Researcher: This site on mouse Cystatin-11 sets a charged helix beside exposed hydrophobic residues, so an antibody must cover greasy surface without leaving buried charges unpaired.

The target is: KTFIRIEEVSALESSVKETLEYVTDEYNKKSEDLYNFRILRILKIMKQVTGHLEYHITVEMQRTTCLKTETSLCDIQKGELHKKIQCYFSVYAIPWVEVFKILKKNCTDIS

The starting antibody Fv is: VH: QITLKESGPTLVKPTQTLTLTCTFSGFSLAKRRMNVSWIRQPPGKALEWLALIWSDGFEENNPSLKSRLTVTKDTSKNQVVLTMTNMDPVDTATYYCARESKKDKQFYWGQGTLVTVSS VL: DIQMTQSPSSLSTSVGDRVTITCRASQGIENELAWYQQKPGKAPKLLIYEATSLQSGVASRFSGSGSGTDFTFTISSLQPEDVATYFCQQLYYLPTTFGQGTKLEIK

Predicted starting complex, target first:
């Protein structure tokens, strides 16, 4: 039998913060949307230890006013361009060498 | 150019507390989130990972040594500090600090400092 | 903790020879294995990561293979500057653990 330890963790942990930045960057890099998205609400973060480390992250993200090529300050889109998604990410992590890999991603429009 | 350098006592008596400092050049701990690890190597034996600390203060320790280890940072001095309590002759080793990050493509170790624990 | 067992513990061979060093993990670690070179009195130097990937700036005579539990490090043609101790590190499980090393010498 494989022992799996799963616990809910805080976004205050540095490796969690790194993971959230990683999934945001990867989502925006691969997205075909004209604008970047940003996490506005963290619904759940679970840390899974089966010997190695995985994060299971459920967040709400919203479209910002930044084009994918912009680096300026980004407000949240309003009106016709408003878009809200709920995303689940499963992320394999090796914090001490700062390695993060998305294993699974599932996003749903909830606007 | 990034360098790391360990400093501290080279001789410690059993039961004393060891304090080692890792000083960084060529980048700043204050500017972004990153981590630094402490690793030791007893003479003629395998390396042993001790702990890491993120520049915002969050640390993770080797479970086998957790009660004895504290890692702190001083971003104004660009330093990370290892404190290890209740030293024993078996803790004699060369102690290294290291920055290893695939994300940032940074793979730097300090030169190491030998700490001898004896009466 | 995951035990990393290297073989051989020491090796003496000639310039130009092929060198093979193995590491065995006590449990599966997928491809999360690194190889290091350490010269006397110096810090370890990363040569190979993710079992097979050559670190930037490392000579192409160094290579790695394997996955799961059995891993191999190879120097295709030994050079005089390759005299060192070589060891593996598993990065899959916390705490990360290291092999005991293989001391490489030239006859």
């Amino acid at each position: 039998k494989t022992f799996i330890r799963i616990e809910e963790v805080s976004a205050l942990e540095s490796s969690v913060k790194e993971t959230l930045e990683y999934v945001t960057d990867e989502y925006n890099k691969k997205s075909e949307d004209l604008y970047n998205f940003r996490i506005l609400r963290i619904l759940k973060i679970m840390k899974q230890v089966t010997g190695h480390l995985e994060y299971h992250i459920t967040v709400e993200m919203q479209r910002t006013t930044c084009l994918k090529t912009e680096t300026s300050l980004c407000d949240i889109q309003k009106g016709e361009l408003h878009k809200k998604i709920q995303c689940y990410f499963s992320v394999y992590a090796i914090p001490w060498v700062e390695v993060f890999k998305i294993l699974k991603k599932n996003c749903t429009d909830i606007s | 150019q990034i360098t790391l350098k360990e400093s501290g006592p080279t001789l410690v008596k059993p039961t004393q507390t060891l304090t080692l400092t890792c000083t960084f050049s060529g980048f700043s701990l204050a500017k972004r989130r990153m981590n630094v690890s402490w690793i030791r190597q007893p003479p003629g034996k395998a390396l042993e990972w001790l702990a890491l600390i993120w520049s915002d203060g969050f640390e993770e320790n080797n479970p086998s040594l957790k009660s004895r280890l504290t890692v702190t940072k001083d971003t104004s001095k660009n330093q990370v500090v290892l404190t290890m309590t209740n030293m024993d002759p078996v803790d004699t080793a060369t102690y290294y600090c290291a920055r290893e990050s695939k994300k940032d493509k940074q793979f730097y170790w300090g030169q190491g400092t030998l700490v001898t624990v004896s009466s | 903790d995951i035990q990393m067992t290297q073989s051989p513990s020491s090796l003496s061979t000639s310039v130009g020879d092929r060198v093979t060093i193995t590491c065995r993990a006590s449990q599966g670690i997928e491809n999360e294995l690194a190889w290091y070179q350490q010269k006397p009195g110096k810090a370890p130097k990363l040569l190979i990561y993710e079992a097979t990937s050559l670190q930037s700036g490392v000579a192409s005579r160094f290579s790695g293979s394997g996955s799961g539990t059995d891993f191999t490090f190879t120097i295709s043609s030994l050079q005089p500057e390759d005299v060192a101790t070589y060891f593996c590190q598993q990065l899959y499980y916390l705490p990360t653990t290291f092999g005991q090393g293989t001391k490489l010498e030239i006859k």

Modeller: All structures and binding effects here are computed predictions rather than measurements. Numbering runs sequentially along each chain. The target helix presents Lys17, Glu18 and Glu21, next to a loop carrying Pro95, Trp96 and Val97 that leads into Glu98.

Researcher: What does heavy-chain Lys102Leu do?

Modeller: Predicted affinity falls sharply. The lysine, in CDR-H3, makes a backbone hydrogen bond with target Val97 and rests against Val99. The variant cannot be placed reliably on the target, so contacts cannot explain the fall. The start remains the working design.

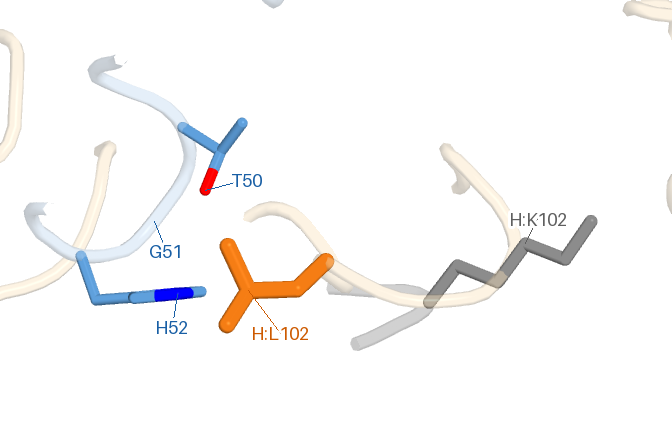
Heavy-chain Lys102Leu near target Thr50, Gly51 and His52, with the old binder overlaid on the new pose, the old side chain gray, the new orange and the target blue. Dashes in these pictures mark polar contacts in a single prediction; a bond that most other predictions lack is treated as absent in the text.

Researcher: And heavy-chain Glu100Trp?

Modeller: It ranks higher and becomes the working design. The CDR-H3 glutamate only grazes target Trp96 and Val97, whereas tryptophan lies against Val97 and hydrogen-bonds to its backbone. This hydrophobic loop plausibly prefers an uncharged neighbour.

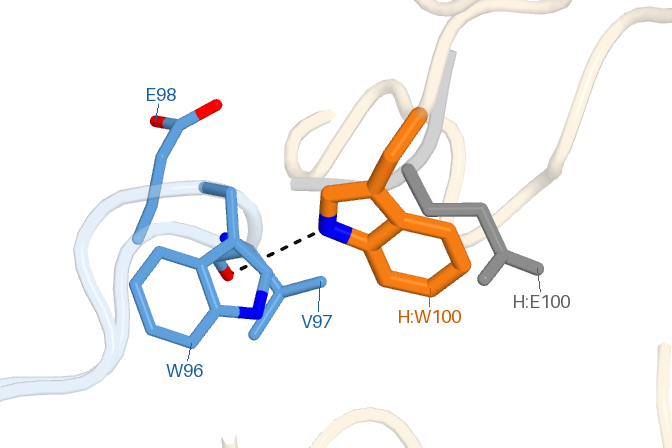
Heavy-chain Glu100Trp beside target Trp96, Val97 and Glu98.

Researcher: How about light-chain Tyr93Ser, in CDR-L3?

Modeller: It probably ranks lower and is not kept. Tyrosine covers target Val49 and His52, while serine finds no lasting contact, presumably for lack of reach.

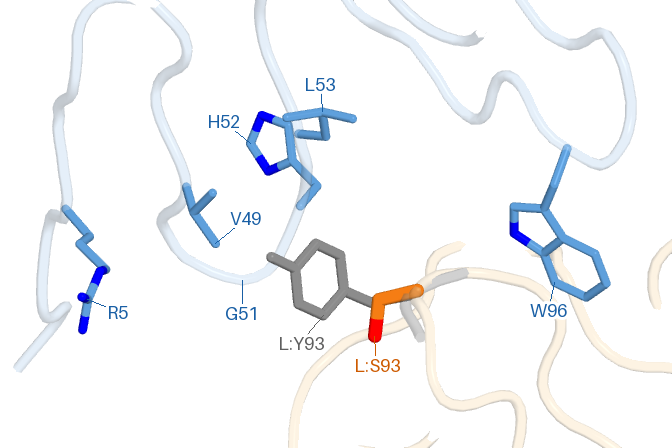
Light-chain Tyr93Ser with target Val49, Gly51 and His52.

Researcher: What about heavy-chain Phe58Tyr with Trp100Phe?

Modeller: The pair ranks far lower, and the pose shifts. In CDR-H2, tyrosine keeps target Glu13 but trades contact with Ser14 for a hydrogen bond to Lys47. The new phenylalanine still meets target Val97 but, lacking tryptophan's ring NH, loses the hydrogen bond. Either swap could be responsible.

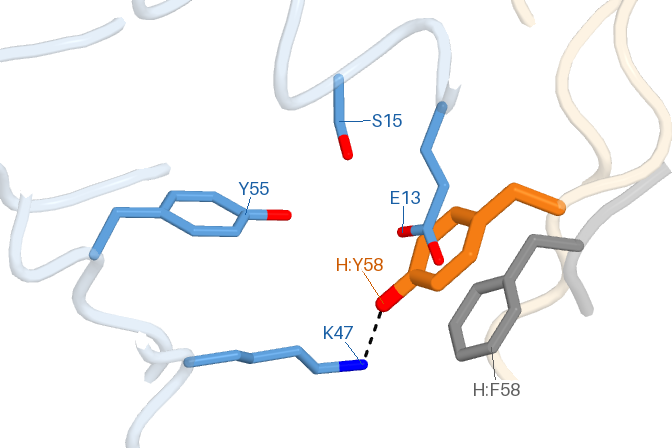
Heavy-chain Phe58Tyr near target Glu13 and Lys47, with the old binder overlaid on the new pose.

Researcher: Suppose heavy-chain Asn35His, Phe58Gly and Lys102Leu come with light-chain Tyr92Ile?

Modeller: Predicted affinity rises, and all four carry forward. In CDR-H1, histidine exchanges asparagine's contacts with target Trp96 for a hydrogen bond to Glu18 and contact with Glu98. Glycine gives up the ring's packing against target Glu13 and Ser14. Leucine pairs backbones with target Val97 and covers Val97 and Val99, where lysine had engaged Glu98. Isoleucine retains target His52 but loses target Tyr92 and Ile94.

No single swap earns the credit. Leucine alone ranks far lower in the starting design, so its effect apparently depends on its surroundings.

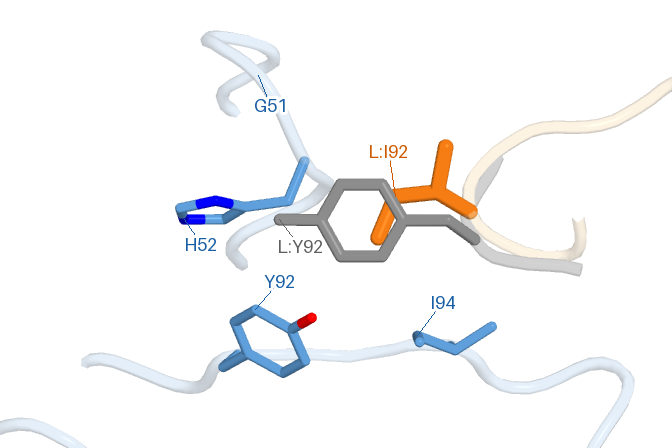
Light-chain Tyr92Ile with target His52, Tyr92 and Ile94.

Researcher: What follows from heavy-chain Arg33Gly with light-chain Tyr93Ser?

Modeller: Predicted affinity falls steeply. In the working design, the CDR-H1 arginine forms salt bridges with target Glu18 and Glu21, and the tyrosine covers Val49, Gly51 and His52. Removing both may loosen two patches at once, but the variant has no dependable pose to confirm this.

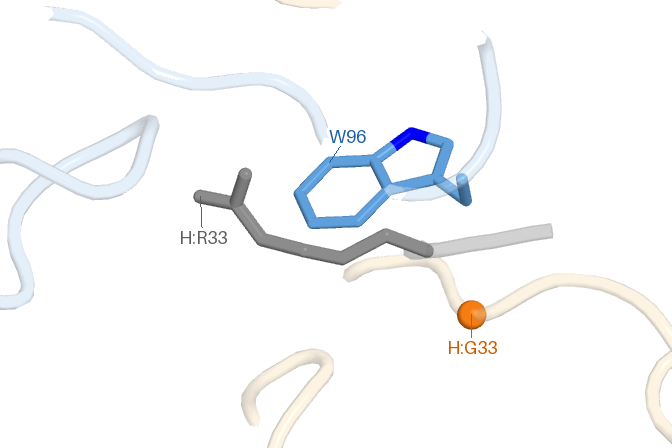
Heavy-chain Arg33Gly near target Trp96, with the old binder overlaid on the new pose.

Researcher: And heavy-chain Arg33Gly with light-chain Glu32Ile?

Modeller: This trial ranks higher and supplies the new working design. Glycine forfeits the arginine's salt bridges, so they are evidently dispensable here. In CDR-L1, isoleucine meets target Ile94 just as glutamate does, and light-chain Leu91 gains contact with target Val97. A nonpolar partner may suit Ile94 better, though neither swap is isolated.

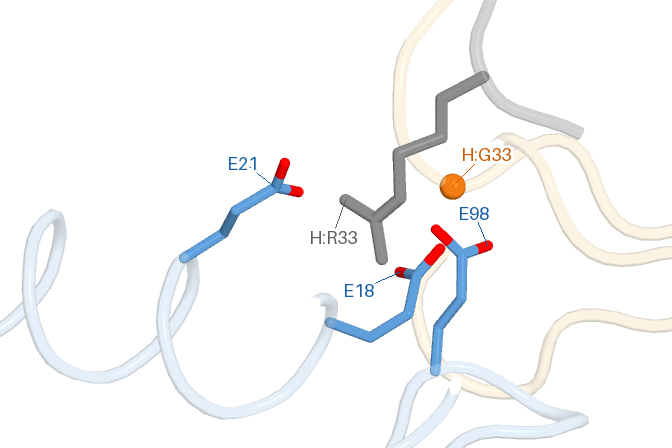
Heavy-chain Arg33Gly with target Glu18, Glu21 and Glu98.

Researcher: What does heavy-chain His35Leu do alone?

Modeller: The rank is about the same, so histidine stays. Leucine keeps contact with target Trp96 but loses the hydrogen bonds to Glu18 and the Pro95 backbone. The backbone of heavy-chain Gly33 now bonds to target Glu18, perhaps compensating.

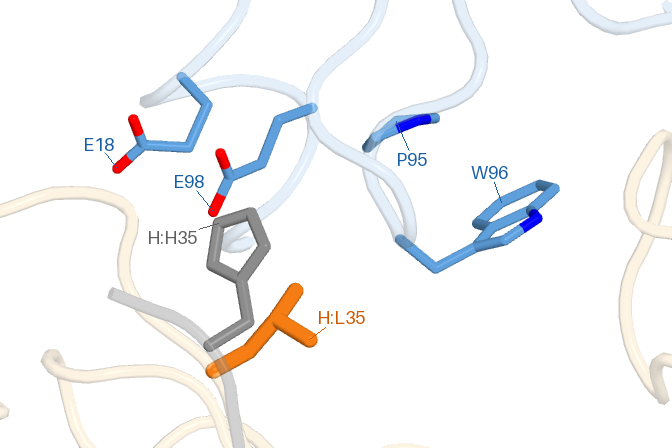
Heavy-chain His35Leu with target Glu18, Pro95 and Trp96.

Researcher: And heavy-chain Gly33Arg, His35Leu, Ser55Lys and Asp56Thr together?

Modeller: Predicted affinity hardly moves, and none is kept. Arginine bridges to target Glu21, while heavy-chain Arg32 loses its bridges to target Glu21 and Asp25. Leucine sits against target Trp96 and Glu98. Lysine bonds to target Glu18 through its backbone, replacing serine's bond, and threonine trades aspartate's salt bridge with Lys17 for hydrogen bonding to Glu18. Gains and losses seem to cancel.

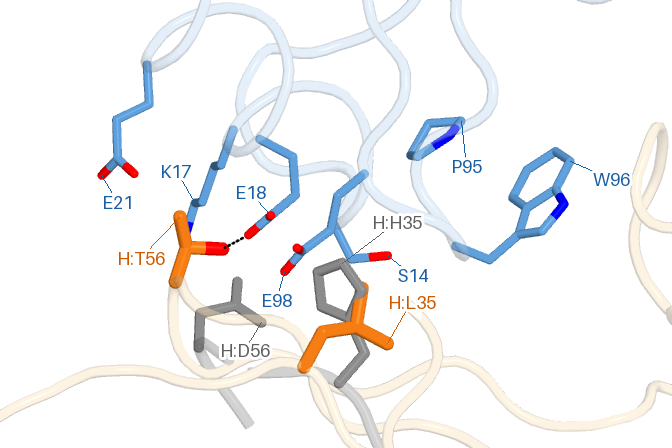
Heavy-chain His35Leu and Asp56Thr with target Lys17, Glu18, Trp96 and Glu98.

Researcher: How does heavy-chain His35Ser fare with light-chain Tyr93Ser?

Modeller: It ranks about level, leaving the working design unchanged. Both serines merely brush target Trp96, giving up histidine's hydrogen bonds and tyrosine's packing. Target Glu18 finds new partners in heavy-chain Arg32 and Gly33, which may offset the loss.

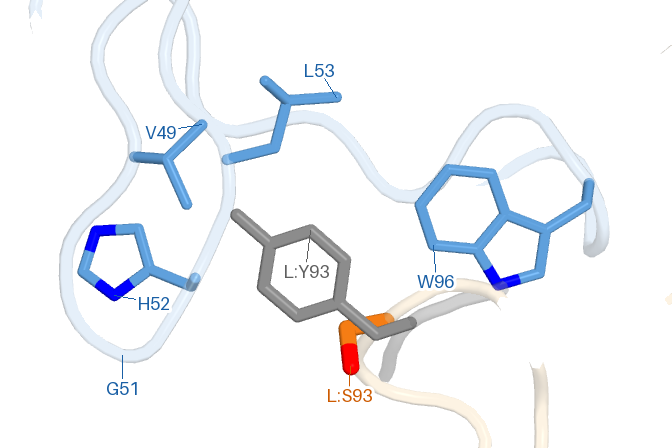
Light-chain Tyr93Ser with target Val49, His52 and Trp96.

Researcher: And heavy-chain Lys103Arg with light-chain Tyr93Ser?

Modeller: Predicted affinity is roughly unchanged, so neither is adopted. In CDR-H3, arginine adds a salt bridge to target Glu98, which lysine only touches. That might balance the lost tyrosine contacts with target Val49, Gly51 and His52.

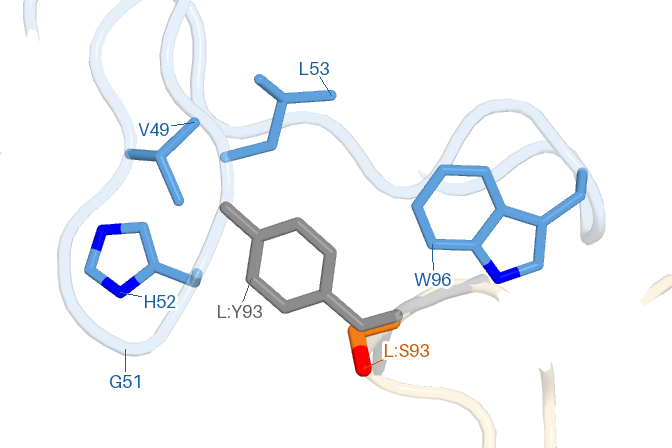
Light-chain Tyr93Ser beside target Val49, Gly51 and His52.

Researcher: What about heavy-chain Trp54Met and Leu102Phe?

Modeller: They rank far lower. The CDR-H2 tryptophan spans target Ser14, Ser15, Glu18, Pro95 and Trp96, a surface methionine scarcely reaches. Phenylalanine preserves leucine's contacts, so the missing tryptophan is the likelier cause, although the trial does not separate them.

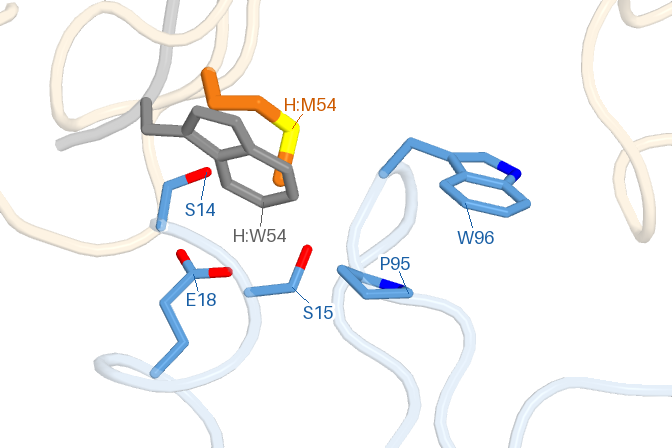
Heavy-chain Trp54Met with target Ser14, Ser15, Glu18, Pro95 and Trp96.

Researcher: Take heavy-chain His35Asn and Trp54Tyr with light-chain Ile92Leu and Leu94Tyr.

Modeller: Predicted affinity falls a long way. The heavy-chain tyrosine keeps most of tryptophan's contacts, and asparagine keeps histidine's hydrogen bonds, but both lose target Trp96. On the light chain, the new leucine adds target Tyr92 and the new tyrosine still meets Trp96. Altered packing around Trp96 may matter, but the contacts do not readily explain so large a fall.

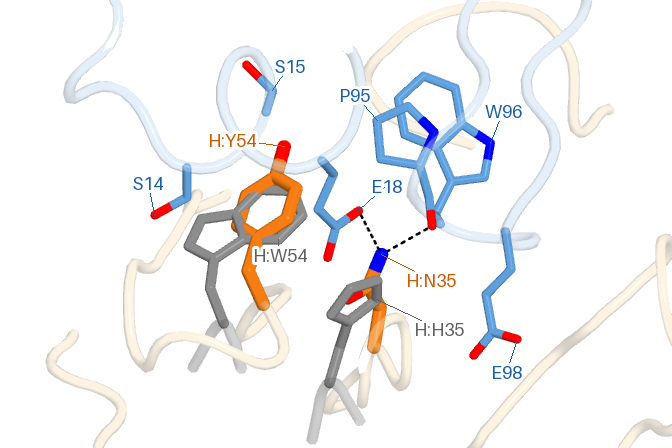
Heavy-chain Trp54Tyr and His35Asn with target Glu18, Pro95, Trp96 and Glu98.

Researcher: What happens with heavy-chain Leu102His and light-chain Tyr93Ser?

Modeller: The variant ranks lower. Histidine touches target Glu98 but loses leucine's backbone bond to Val97 and its packing against Val97 and Val99. Serine again leaves the patch around target His52. A polar ring may suit the valines poorly, but both swaps could contribute.

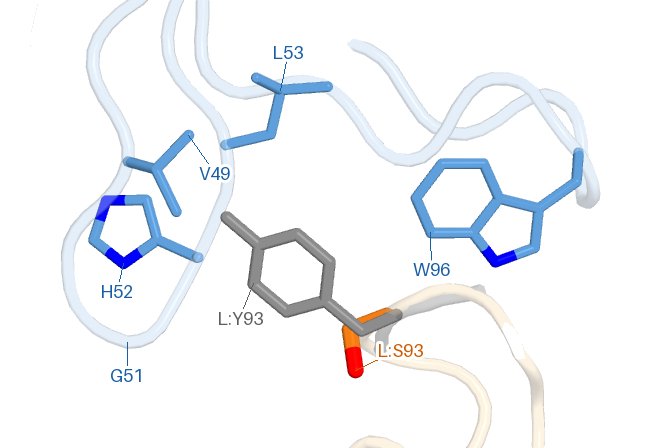
Light-chain Tyr93Ser near target Gly51, His52 and Trp96.

Researcher: And heavy-chain His35Ser and Trp100Met with light-chain Ile32Met and Tyr93Asn?

Modeller: The rank holds about steady, and the working design stands. Serine and asparagine shed most of their predecessors' contacts. The heavy-chain methionine settles against target Trp96, which tryptophan only skims in this design, and the light-chain methionine retains target Ile94. Both positions seem to accept another nonpolar side chain.

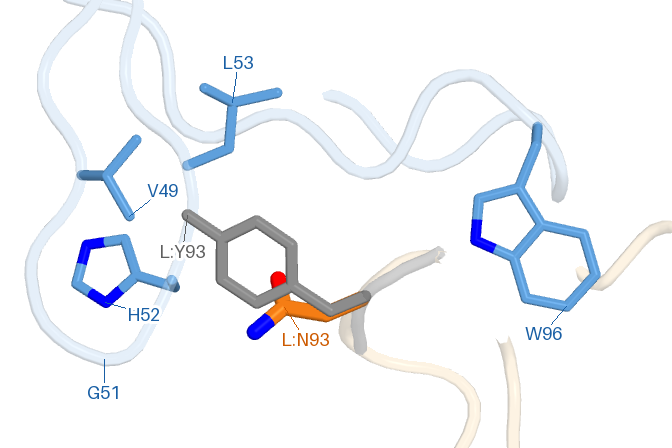
Light-chain Tyr93Asn with target Gly51, His52 and Trp96.

Researcher: What of heavy-chain His35Tyr, Asp56Leu and Leu102Met with light-chain Ile92Val?

Modeller: Predicted affinity falls. Tyrosine keeps a hydrogen bond to target Glu18 and touches more of the target, and methionine preserves the valine contacts. However, leucine loses aspartate's hydrogen bond to target Ser14 and salt bridge to Lys17, and the shorter light-chain valine hardly reaches target His52. Those losses, or crowding by tyrosine, may outweigh the added packing.

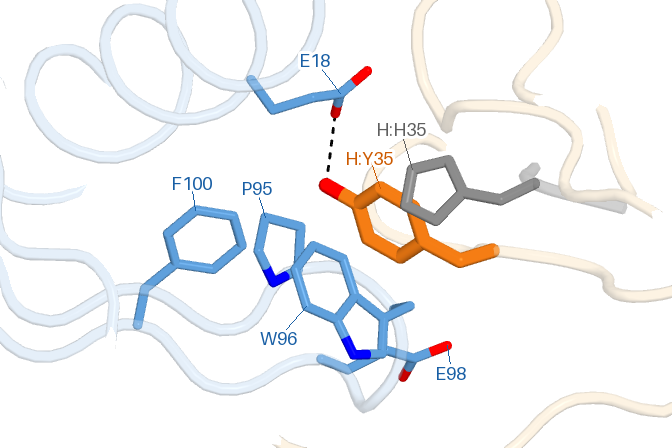
Heavy-chain His35Tyr with target Glu18, Pro95, Trp96, Glu98 and Phe100.

Researcher: Which design comes out best overall?

Modeller: The one with heavy-chain Arg33Gly, Asn35His, Phe58Gly, Glu100Trp and Lys102Leu, plus light-chain Glu32Ile and Tyr92Ile. It ranks far higher than the start, with a confidently predicted interface.

Its sequence is: VH: QITLKESGPTLVKPTQTLTLTCTFSGFSLAKRGMHVSWIRQPPGKALEWLALIWSDGGEENNPSLKSRLTVTKDTSKNQVVLTMTNMDPVDTATYYCARWSLKDKQFYWGQGTLVTVSS VL: DIQMTQSPSSLSTSVGDRVTITCRASQGIENILAWYQQKPGKAPKLLIYEATSLQSGVASRFSGSGSGTDFTFTISSLQPEDVATYFCQQLIYLPTTFGQGTKLEIK

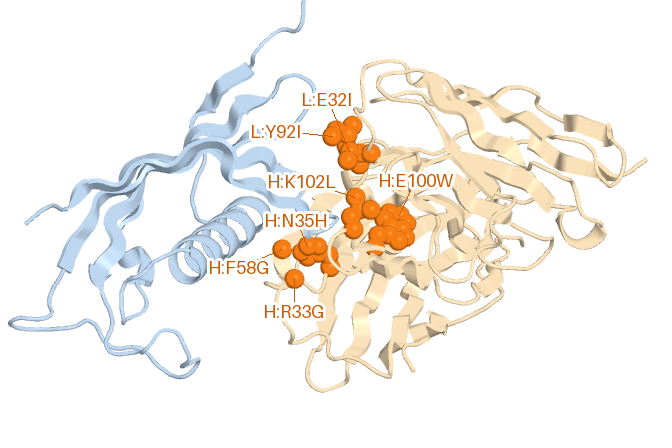
The final complex, with the target pale blue, the binder pale orange and side chains that differ from the start as orange spheres.

Researcher: So what does this target want from a binder?

Modeller: The predictions favor nonpolar cover for its hydrophobic stretch: heavy-chain Trp54 spanning helix and loop, heavy-chain Leu102 against target Val97 and Val99 with its backbone bond intact, and light-chain Ile32 against target Ile94. Tryptophan outranks glutamate at heavy-chain position 100, and light-chain Tyr93 probably helps, though some combinations absorb its loss.

They also favor polar partners for the target's charges, with heavy-chain Arg32 at target Glu21 and Asp25, heavy-chain Asp56 at target Lys17, and heavy-chain Arg99 at target Glu98. Target Glu18 accepts various hydrogen-bond donors, and heavy-chain position 35 tolerates several side chains.

They disfavor variants that replace heavy-chain Trp54, or that strip contacts from the helix and the target His52 patch together, as heavy-chain Arg33Gly with light-chain Tyr93Ser appears to do. Most of these preferences come from grouped swaps, so each depends on the surrounding design.